# Nanobody interface changes against a Corynebacterium Knr4/Smi1-like domain-containing protein

The target was a Knr4/Smi1-like domain-containing protein from Corynebacterium, or possibly one domain of it.

Target sequence: MTIMNEIPEWLTLVSVEAGKRLGLPGPLVFPPELVTLAVEGIELIELEPSWTSDFPLPEFGFLAADMVDFYDDYEFSEWIPGAWPLALDGGGGFFCLDLRAANADGEIPVVWVHASNLGWGDDEAVRVAASLADLLSPSK

Starting nanobody, numbered sequentially rather than by an antibody scheme: QVQLVETGGGLVQPGGSLRLSCTASGFNFKIYAMTWYRQAPGKQRELVAVIDGDGDDTNYTDSVRGRFTISRDNTKNMVYLQMNSLKPEDTAVYYCNVYAGLSWGQGTQVTVSS

Backbone model:
Amino acid sequence: MTIMNEIPEWLTLVSVEAGKRLGLPGPLVFPPELVTLAVEGIELIELEPSWTSDFPLPEFGFLAADMVDFYDDYEFSEWIPGAWPLALDGGGGFFCLDLRAANADGEIPVVWVHASNLGWGDDEAVRVAASLADLLSPSK
Amino acid sequence: QVQLVETGGGLVQPGGSLRLSCTASGFNFKIYAMTWYRQAPGKQRELVAVIDGDGDDTNYTDSVRGRFTISRDNTKNMVYLQMNSLKPEDTAVYYCNVYAGLSWGQGTQVTVSS
């Protein structure tokens, strides 16, 4: 196993492209835990099932460089504005950052939403963690 | 073009009040959580307050809770920070920003002298 200190070029490009698509004042600032996944080349994490009973499979299938393509292809800007997709759950759902909010520590909530039901309604996106750190939690 | 312009800083005595304003343009202001940060001389920039996109939820660092109030007016693309009961340790340059996609303006200096 190798620890890389350098940010991959693809992550820098995704950060810039995400900022443009989201209409942010600058590049999207990803949580440190996502940066770690990118630096270490981690593609799949098994999640603790206790985080939610709504997940068909307890996994975080990191989209990595494909985040931008999924954002565009599923038309996130129209159906779930302010969400940024991070991962697939292995069962047709997305884990996303909810950029409409942040907590007192500046952490951005993570929501889950089914790919066929994008939206912010009560029966659409569901908050599943206060942050990506909480979703990926120390039980790992 | 994205712009974040902070105003309202100044010199004030301990126990005094100031209201900071932030004018935002060139981005999707209404959707995103907005923040105030501050940076005191020789210290790292720190988060002070957060308000969600529709203004319903606010959060504060412990050192300002109960003294500072963040608010927003989405019709004017404005964010405010009402600062009451000011202390010398509140002396800093204050910046507004979108938490998720940071772009730094010049900030506004607040000086609390005693």

No binding was measured for this work; every structure and outcome described here was predicted.

## CDR contacts around target P25 and R100

Design 1 introduced V98→Q and L102→Y into the binder's CDR3, greatly weakening predicted binding. V98 had rested against target P25, while L102 had only grazed target G26, P27 and V29. No reliable complex was obtained. A polar amide may have suited the proline ring poorly, or the tyrosine may have been too bulky. The starting design remained the running best.

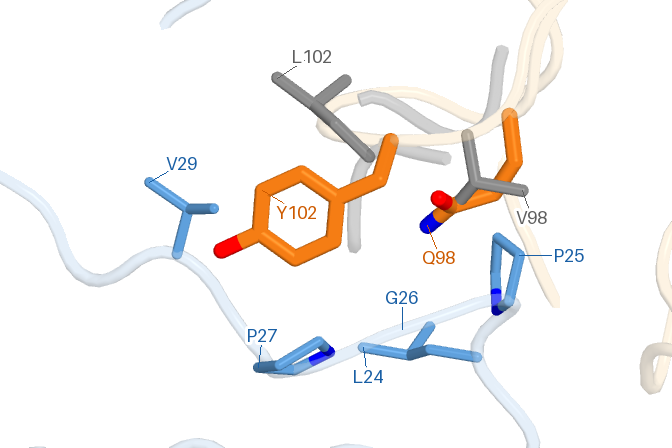
V98→Q and L102→Y near target P25, G26, P27 and V29, with old side chains in gray, new ones in orange and target residues in blue. Each close-up shows one of several predicted models, with close polar atoms joined by dashes; the text counts only contacts that most of the models share.

Relative to the running best, D52→E and G53→E in CDR2 (design 2) were predicted to strongly disfavor complex formation. D52 had lightly touched target R100 and A101, and G53 had formed a backbone-to-backbone hydrogen bond with target R100. The variant could not be placed with confidence, possibly because that bond needed a backbone shape most accessible to glycine.

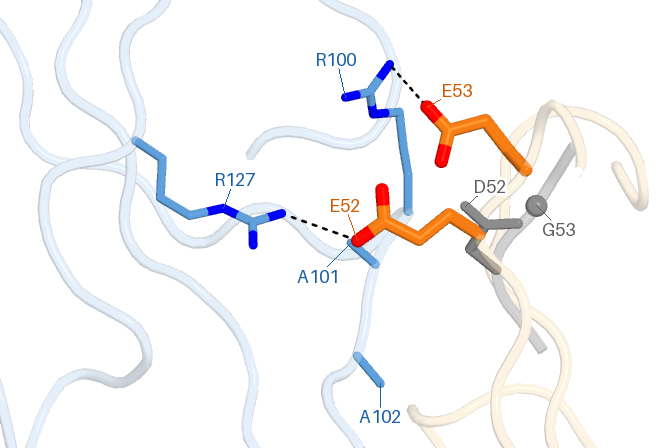
D52→E and G53→E beside target R100, A101, A102 and R127.

Design 3, with F27→W in CDR1 and G101→V in CDR3, was a worse binder in the prediction. W27 kept the contact with target P25. V101 lay against target L24, P25 and G26 but lacked glycine's backbone hydrogen bond to target G26. Binder A33 gained a backbone bond to target R100, whereas binder N28 lost its bonds to target L22 and G23, and binder V50 left target A102. The new contacts apparently did not repay these losses.

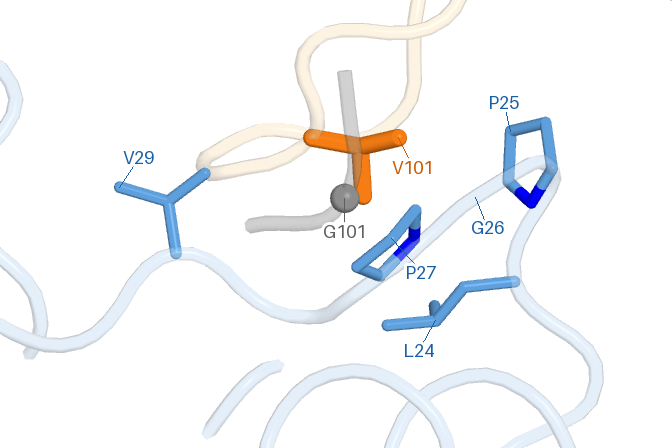
G101→V beside target L24, P25, G26, P27 and V29.

Design 4 paired V50→I in CDR2 with V98→P in CDR3, a large predicted regression from the running best. The two valines had contacted target A102 and P25, respectively, and no dependable binding mode remained. Isoleucine added only a little bulk, whereas proline removed a backbone NH and may have distorted the base of CDR3, but their effects were not separated.

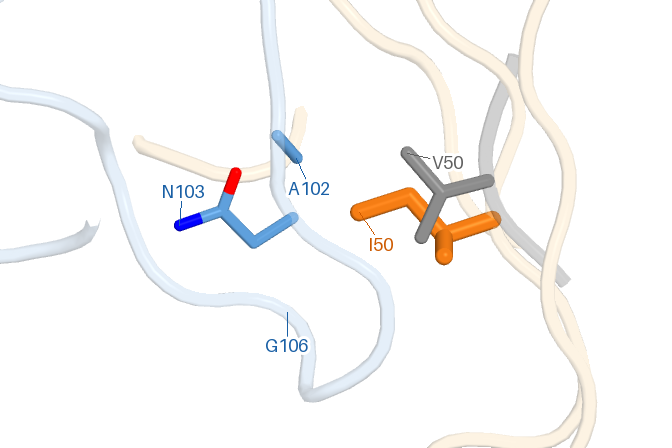
V50→I near target A102, N103 and G106.

## Contacts around target L22 and the A101–A104 loop

Applied together in design 5, the CDR1 changes F27→Y and Y32→D were predicted to be highly detrimental to binding. F27 had leaned on target P25. Y32 had nestled against target L22, L24 and L99 while hydrogen-bonding to the L22 backbone. The variant had no credible placement, and a short, charged aspartate would plausibly be a poor partner for these leucines.

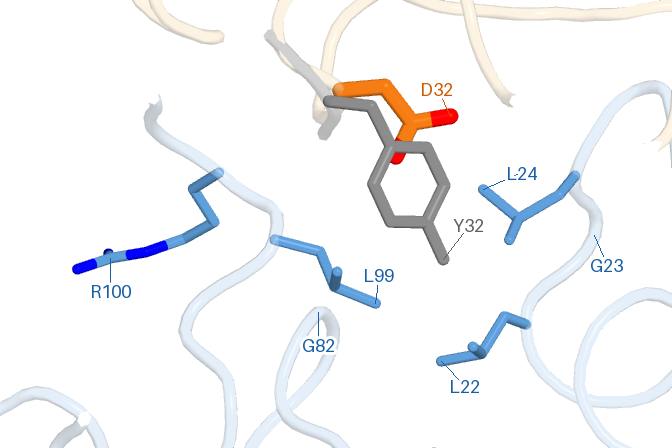
Y32→D laid onto the earlier design's pose, near target L22, L24, G82 and L99.

In design 6, V50→S and N59→M in CDR2 weakened predicted binding. S50 still touched target A102 and added a hydrogen bond to the backbone of target N103. M59 lay along target A102, N103 and A104 but could not reproduce asparagine's bond to the A102 backbone. Binder D52 gained contact with target A101 and A102, while binder A100 lost target L99. The lost hydrogen bond or reduced nonpolar surface at position 50 may have outweighed the gains.

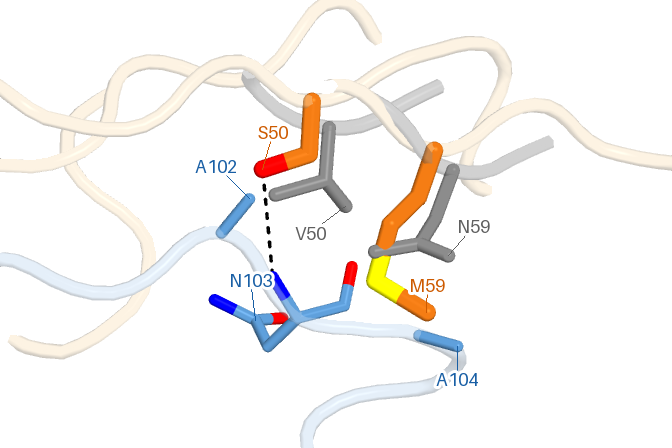
V50→S and N59→M beside target A102, N103 and A104.

Compared with the running best, N59→Y in CDR2 and L102→F in CDR3 (design 7) seemed to strongly disfavor the modelled complex. No trustworthy arrangement was found. Tyrosine may have been too long to replace the bond from N59 to target A102. L102 had only skimmed the target, but an aromatic ring there again accompanied a large decline, as in design 1.

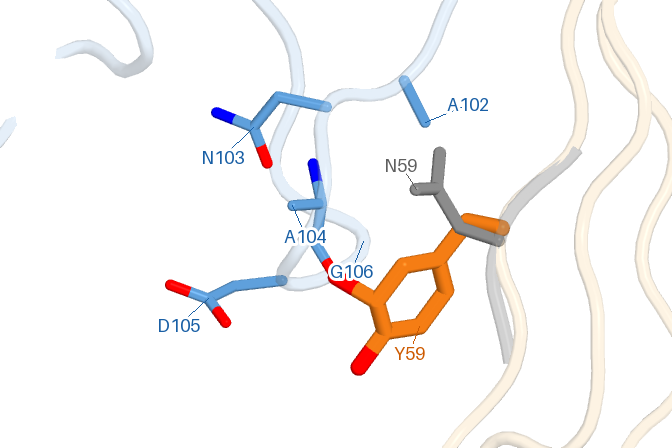
N59→Y beside target residues A102 through G106.

Design 8, carrying F27→H and A33→D in CDR1, was a far worse predicted binder. F27 had covered target P25, and A33 had touched target A101 while pairing its backbone with target L99. The new complex was too uncertain to interpret. Histidine made the ring more polar, and aspartate may have brought a charge too close to the paired backbones.

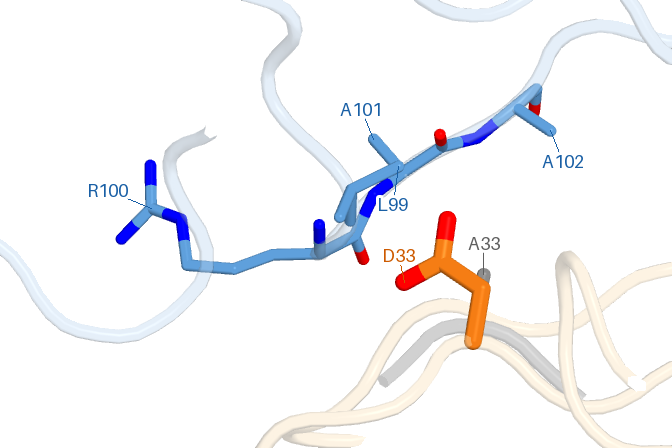
A33→D laid onto the earlier design's pose, near target L99, R100, A101 and A102.

## CDR1 and CDR3 near target P81, L99 and I108

Design 9 combined I31→V in CDR1 with A100→G in CDR3 and was computed to fall far below the running best. I31 had contacted target P81, while A100 had touched target L99 and shared a backbone hydrogen bond with target V29. Each change removed just one carbon, yet no reliable complex emerged. Glycine may have cost both a contact and some loop rigidity.

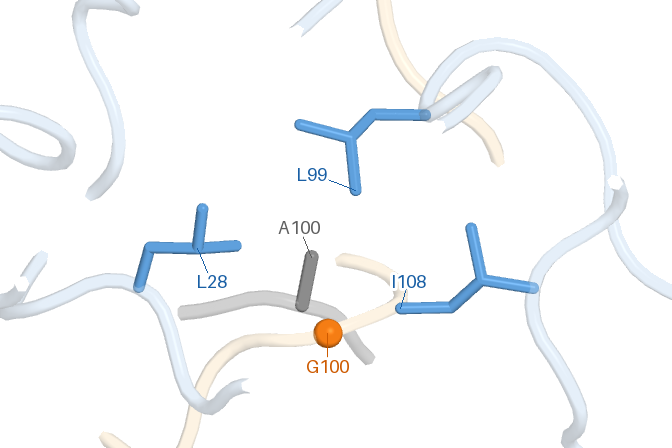
A100→G near target L28, L99 and I108.

Applied in design 10, I31→Y in CDR1 and S103→Y in CDR3 were predicted to be very harmful to binding. The original residues had sat against target P81 and P25, respectively. Although aromatic rings often stack well on proline, this variant could not be confidently positioned, suggesting that at least one site did not accommodate tyrosine.

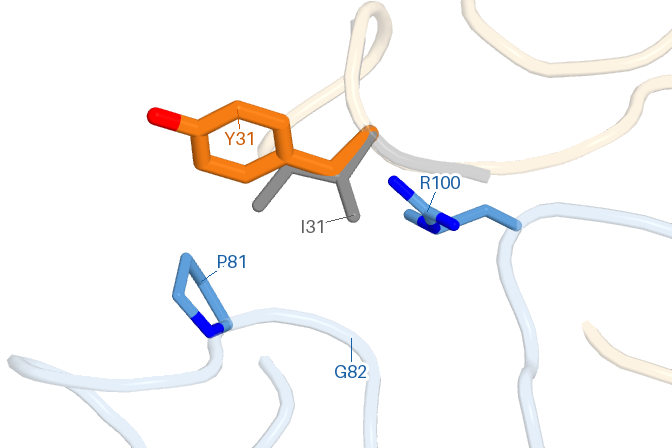
I31→Y laid onto the earlier design's pose, near target P81, G82 and R100.

In design 11, N28→H in CDR1 and D52→Q in CDR2 sharply weakened predicted binding. N28 had hydrogen-bonded to the backbones of target L22 and G23, and D52 had brushed target R100 and A101. No convincing interface remained. Histidine may not have matched asparagine's bonding geometry, and glutamine lengthened position 52 as glutamate had in design 2.

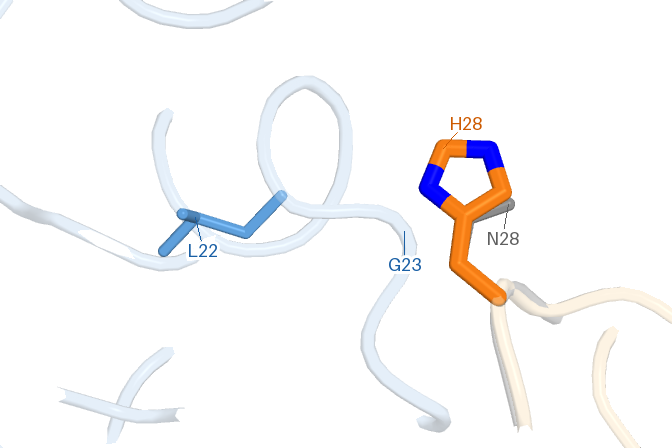
N28→H beside target L22 and G23.

Relative to the running best, Y32→F in CDR1 and A100→V in CDR3 (design 12) were predicted to strongly disfavor association. Both original residues had contacted target L99, and the variant's contacts could not be assigned. Phenylalanine lacked the hydroxyl for bonding to the target L22 backbone, while branched valine may have crowded the backbone pairing with target V29.

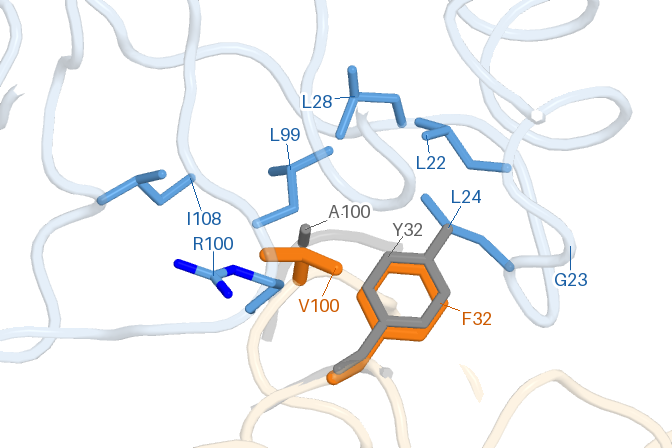
Y32→F and A100→V among target L22, L24, L28, L99 and I108.

## The target A101–I108 and L24–V29 loops

Design 13, with D52→N in CDR2 and Y99→A in CDR3, was a far better predicted binder. Neutral N52 settled against target A101, which aspartate had hardly reached. Binder Y99 had contacted target A102, G106 and I108 and bonded to the G106 backbone, whereas A99 only grazed target A102 and I108. Binder framework residues V2 and L4 gained contact with target L24 and P25, respectively, and binder N28 lost its bonds to target L22 and G23.

These contacts did not readily explain so large a gain. Removing a charge or relieving crowding by the tyrosine could have contributed. Both changes were carried forward in the new running best.

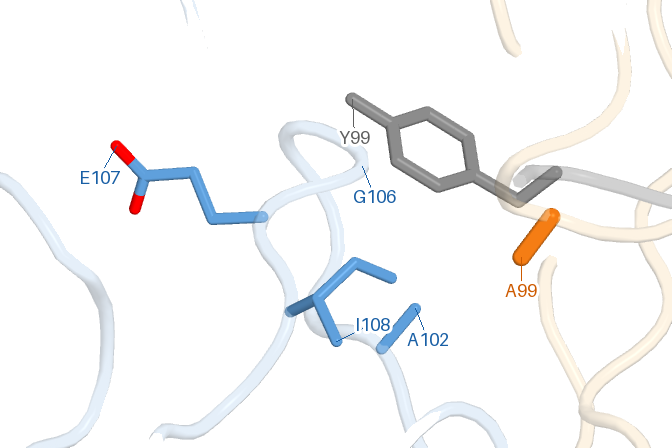
Y99→A near target A102, G106, E107 and I108.

Design 14 added V50→F and N59→D in CDR2, a steep predicted regression from the new running best. V50 had touched target A102, and N59 had hydrogen-bonded to its backbone. The variant lacked a dependable pose. Phenylalanine may have overfilled the space, and aspartate, despite its similar shape, could not donate a hydrogen bond as asparagine could.

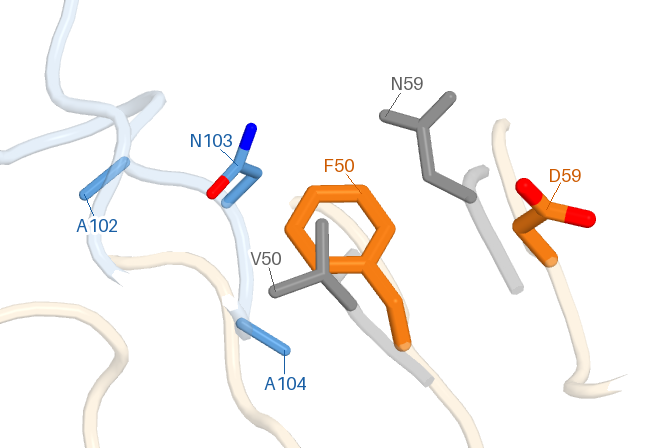
V50→F and N59→D beside target A102, N103 and A104.

Applied in design 15, I31→D in CDR1 and L102→N in CDR3 were predicted to be roughly neutral for binding. I31 had rested on target P81, while D31 only brushed target P81, L99 and R100. In the running best, L102 had contacted target P27 and V29 and formed a backbone bond with P27; N102 kept only the V29 contact. Binder F27 gained target L24. Neither hydrophobic side chain appeared essential, but the changes were not kept.

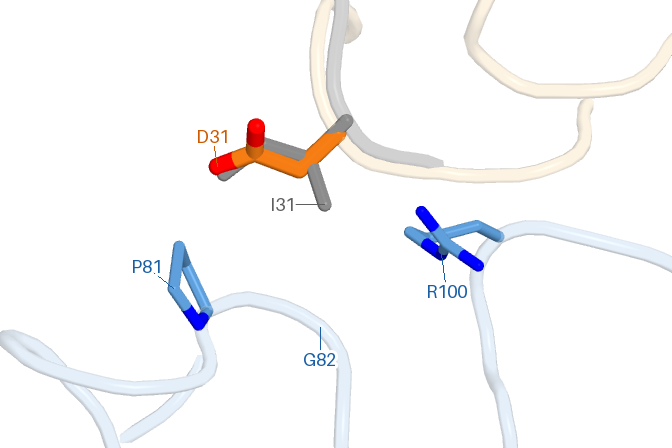
I31→D near target P81, G82 and R100.

In design 16, Y32→L in CDR1 and V50→Y in CDR2 greatly weakened predicted binding. No credible complex was found. Leucine was hydrophobic enough for target L22, L24 and L99 but offered neither tyrosine's ring nor its hydroxyl. At position 50, an aromatic side chain may again have been too large for the space beside target A102.

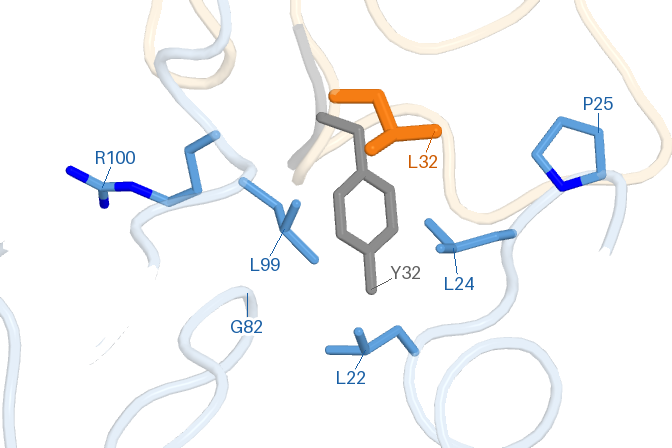
Y32→L among target L22, L24, P25, G82 and L99.

Compared with the running best, V98→A and S103→N in CDR3 (design 17) seemed to favor the modelled complex. V98 had touched target L24 and P25, whereas A98 touched only P25. N103 preserved serine's contact with target P25 and its bond to that residue's backbone. Binder N28 regained its bonds to target L22 and G23, and binder F27 reached target L24, while the framework contacts gained in design 13 disappeared. A small reseating toward CDR1 may explain the benefit. Both changes joined the running best.

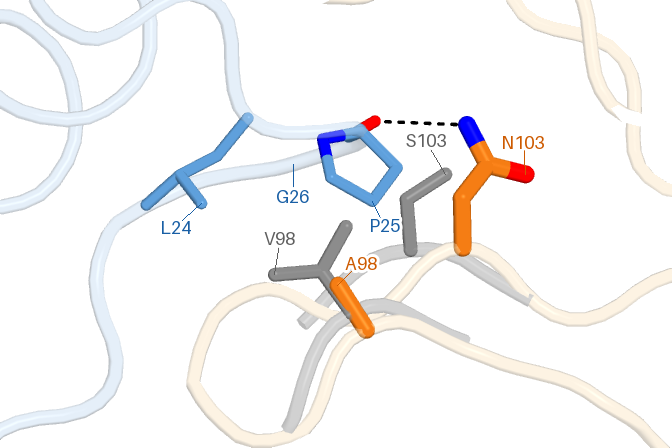
V98→A and S103→N beside target L24, P25 and G26.

Design 18 combined V50→E in CDR2 with A100→L in CDR3, a large computed regression from the running best. V50 had contacted target A102, and A100 had lain against target I108 while pairing its backbone with target V29. The variant could not be reliably placed. A charge at a nonpolar contact, or extra bulk beside a backbone bond, could have been responsible.

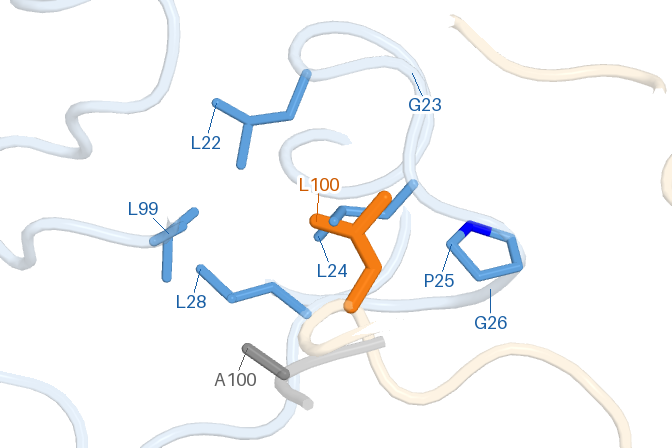
A100→L laid onto the earlier design's pose, near target L22, L24, L28 and L99.

## The interface as a whole

The best design overall was design 17, which carried D52→N, V98→A, Y99→A and S103→N. It had a confidently modelled interface and was predicted to bind far better than the start.

Final sequence: QVQLVETGGGLVQPGGSLRLSCTASGFNFKIYAMTWYRQAPGKQRELVAVINGDGDDTNYTDSVRGRFTISRDNTKNMVYLQMNSLKPEDTAVYYCNAAAGLNWGQGTQVTVSS

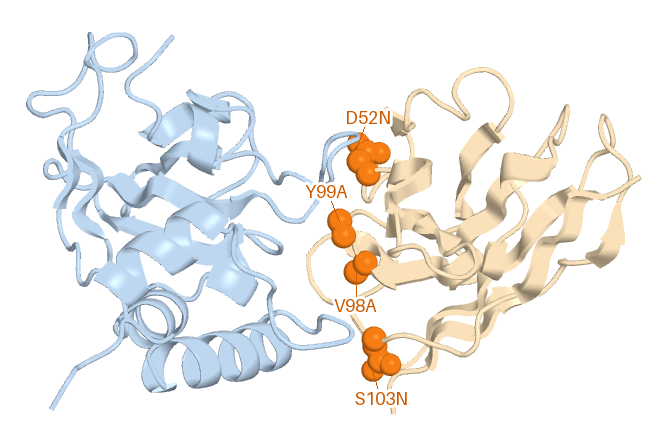
The whole final complex, with the target in pale blue, the binder in pale orange and side chains that differ from the start as orange spheres.

The predictions favored a binder that met the target's loops with hydrogen bonds to their backbone and compact nonpolar contacts. Because all changes came in pairs, preferences at single positions remained inferences. In CDR1, the favored residues were F27 against target L24 and P25, N28 bonded to target L22 and G23, Y32 among the target leucines, and small A33 paired with target L99. In CDR2, they were compact V50 and hydrogen-bonding N59 at target A102, short, neutral N52 at target A101, and G53 at target R100.

In CDR3, the predictions favored alanine at positions 98, 99 and 100, and a small polar residue such as asparagine at 103 beside target P25. Binder positions 31 and 102 together tolerated small polar replacements. The predictions argued against replacing Y32 or A100, enlarging G53 or G101, adding negative charge at binder positions 33, 50 or 59, and introducing aromatic rings at 31, 50, 59, 102 or 103.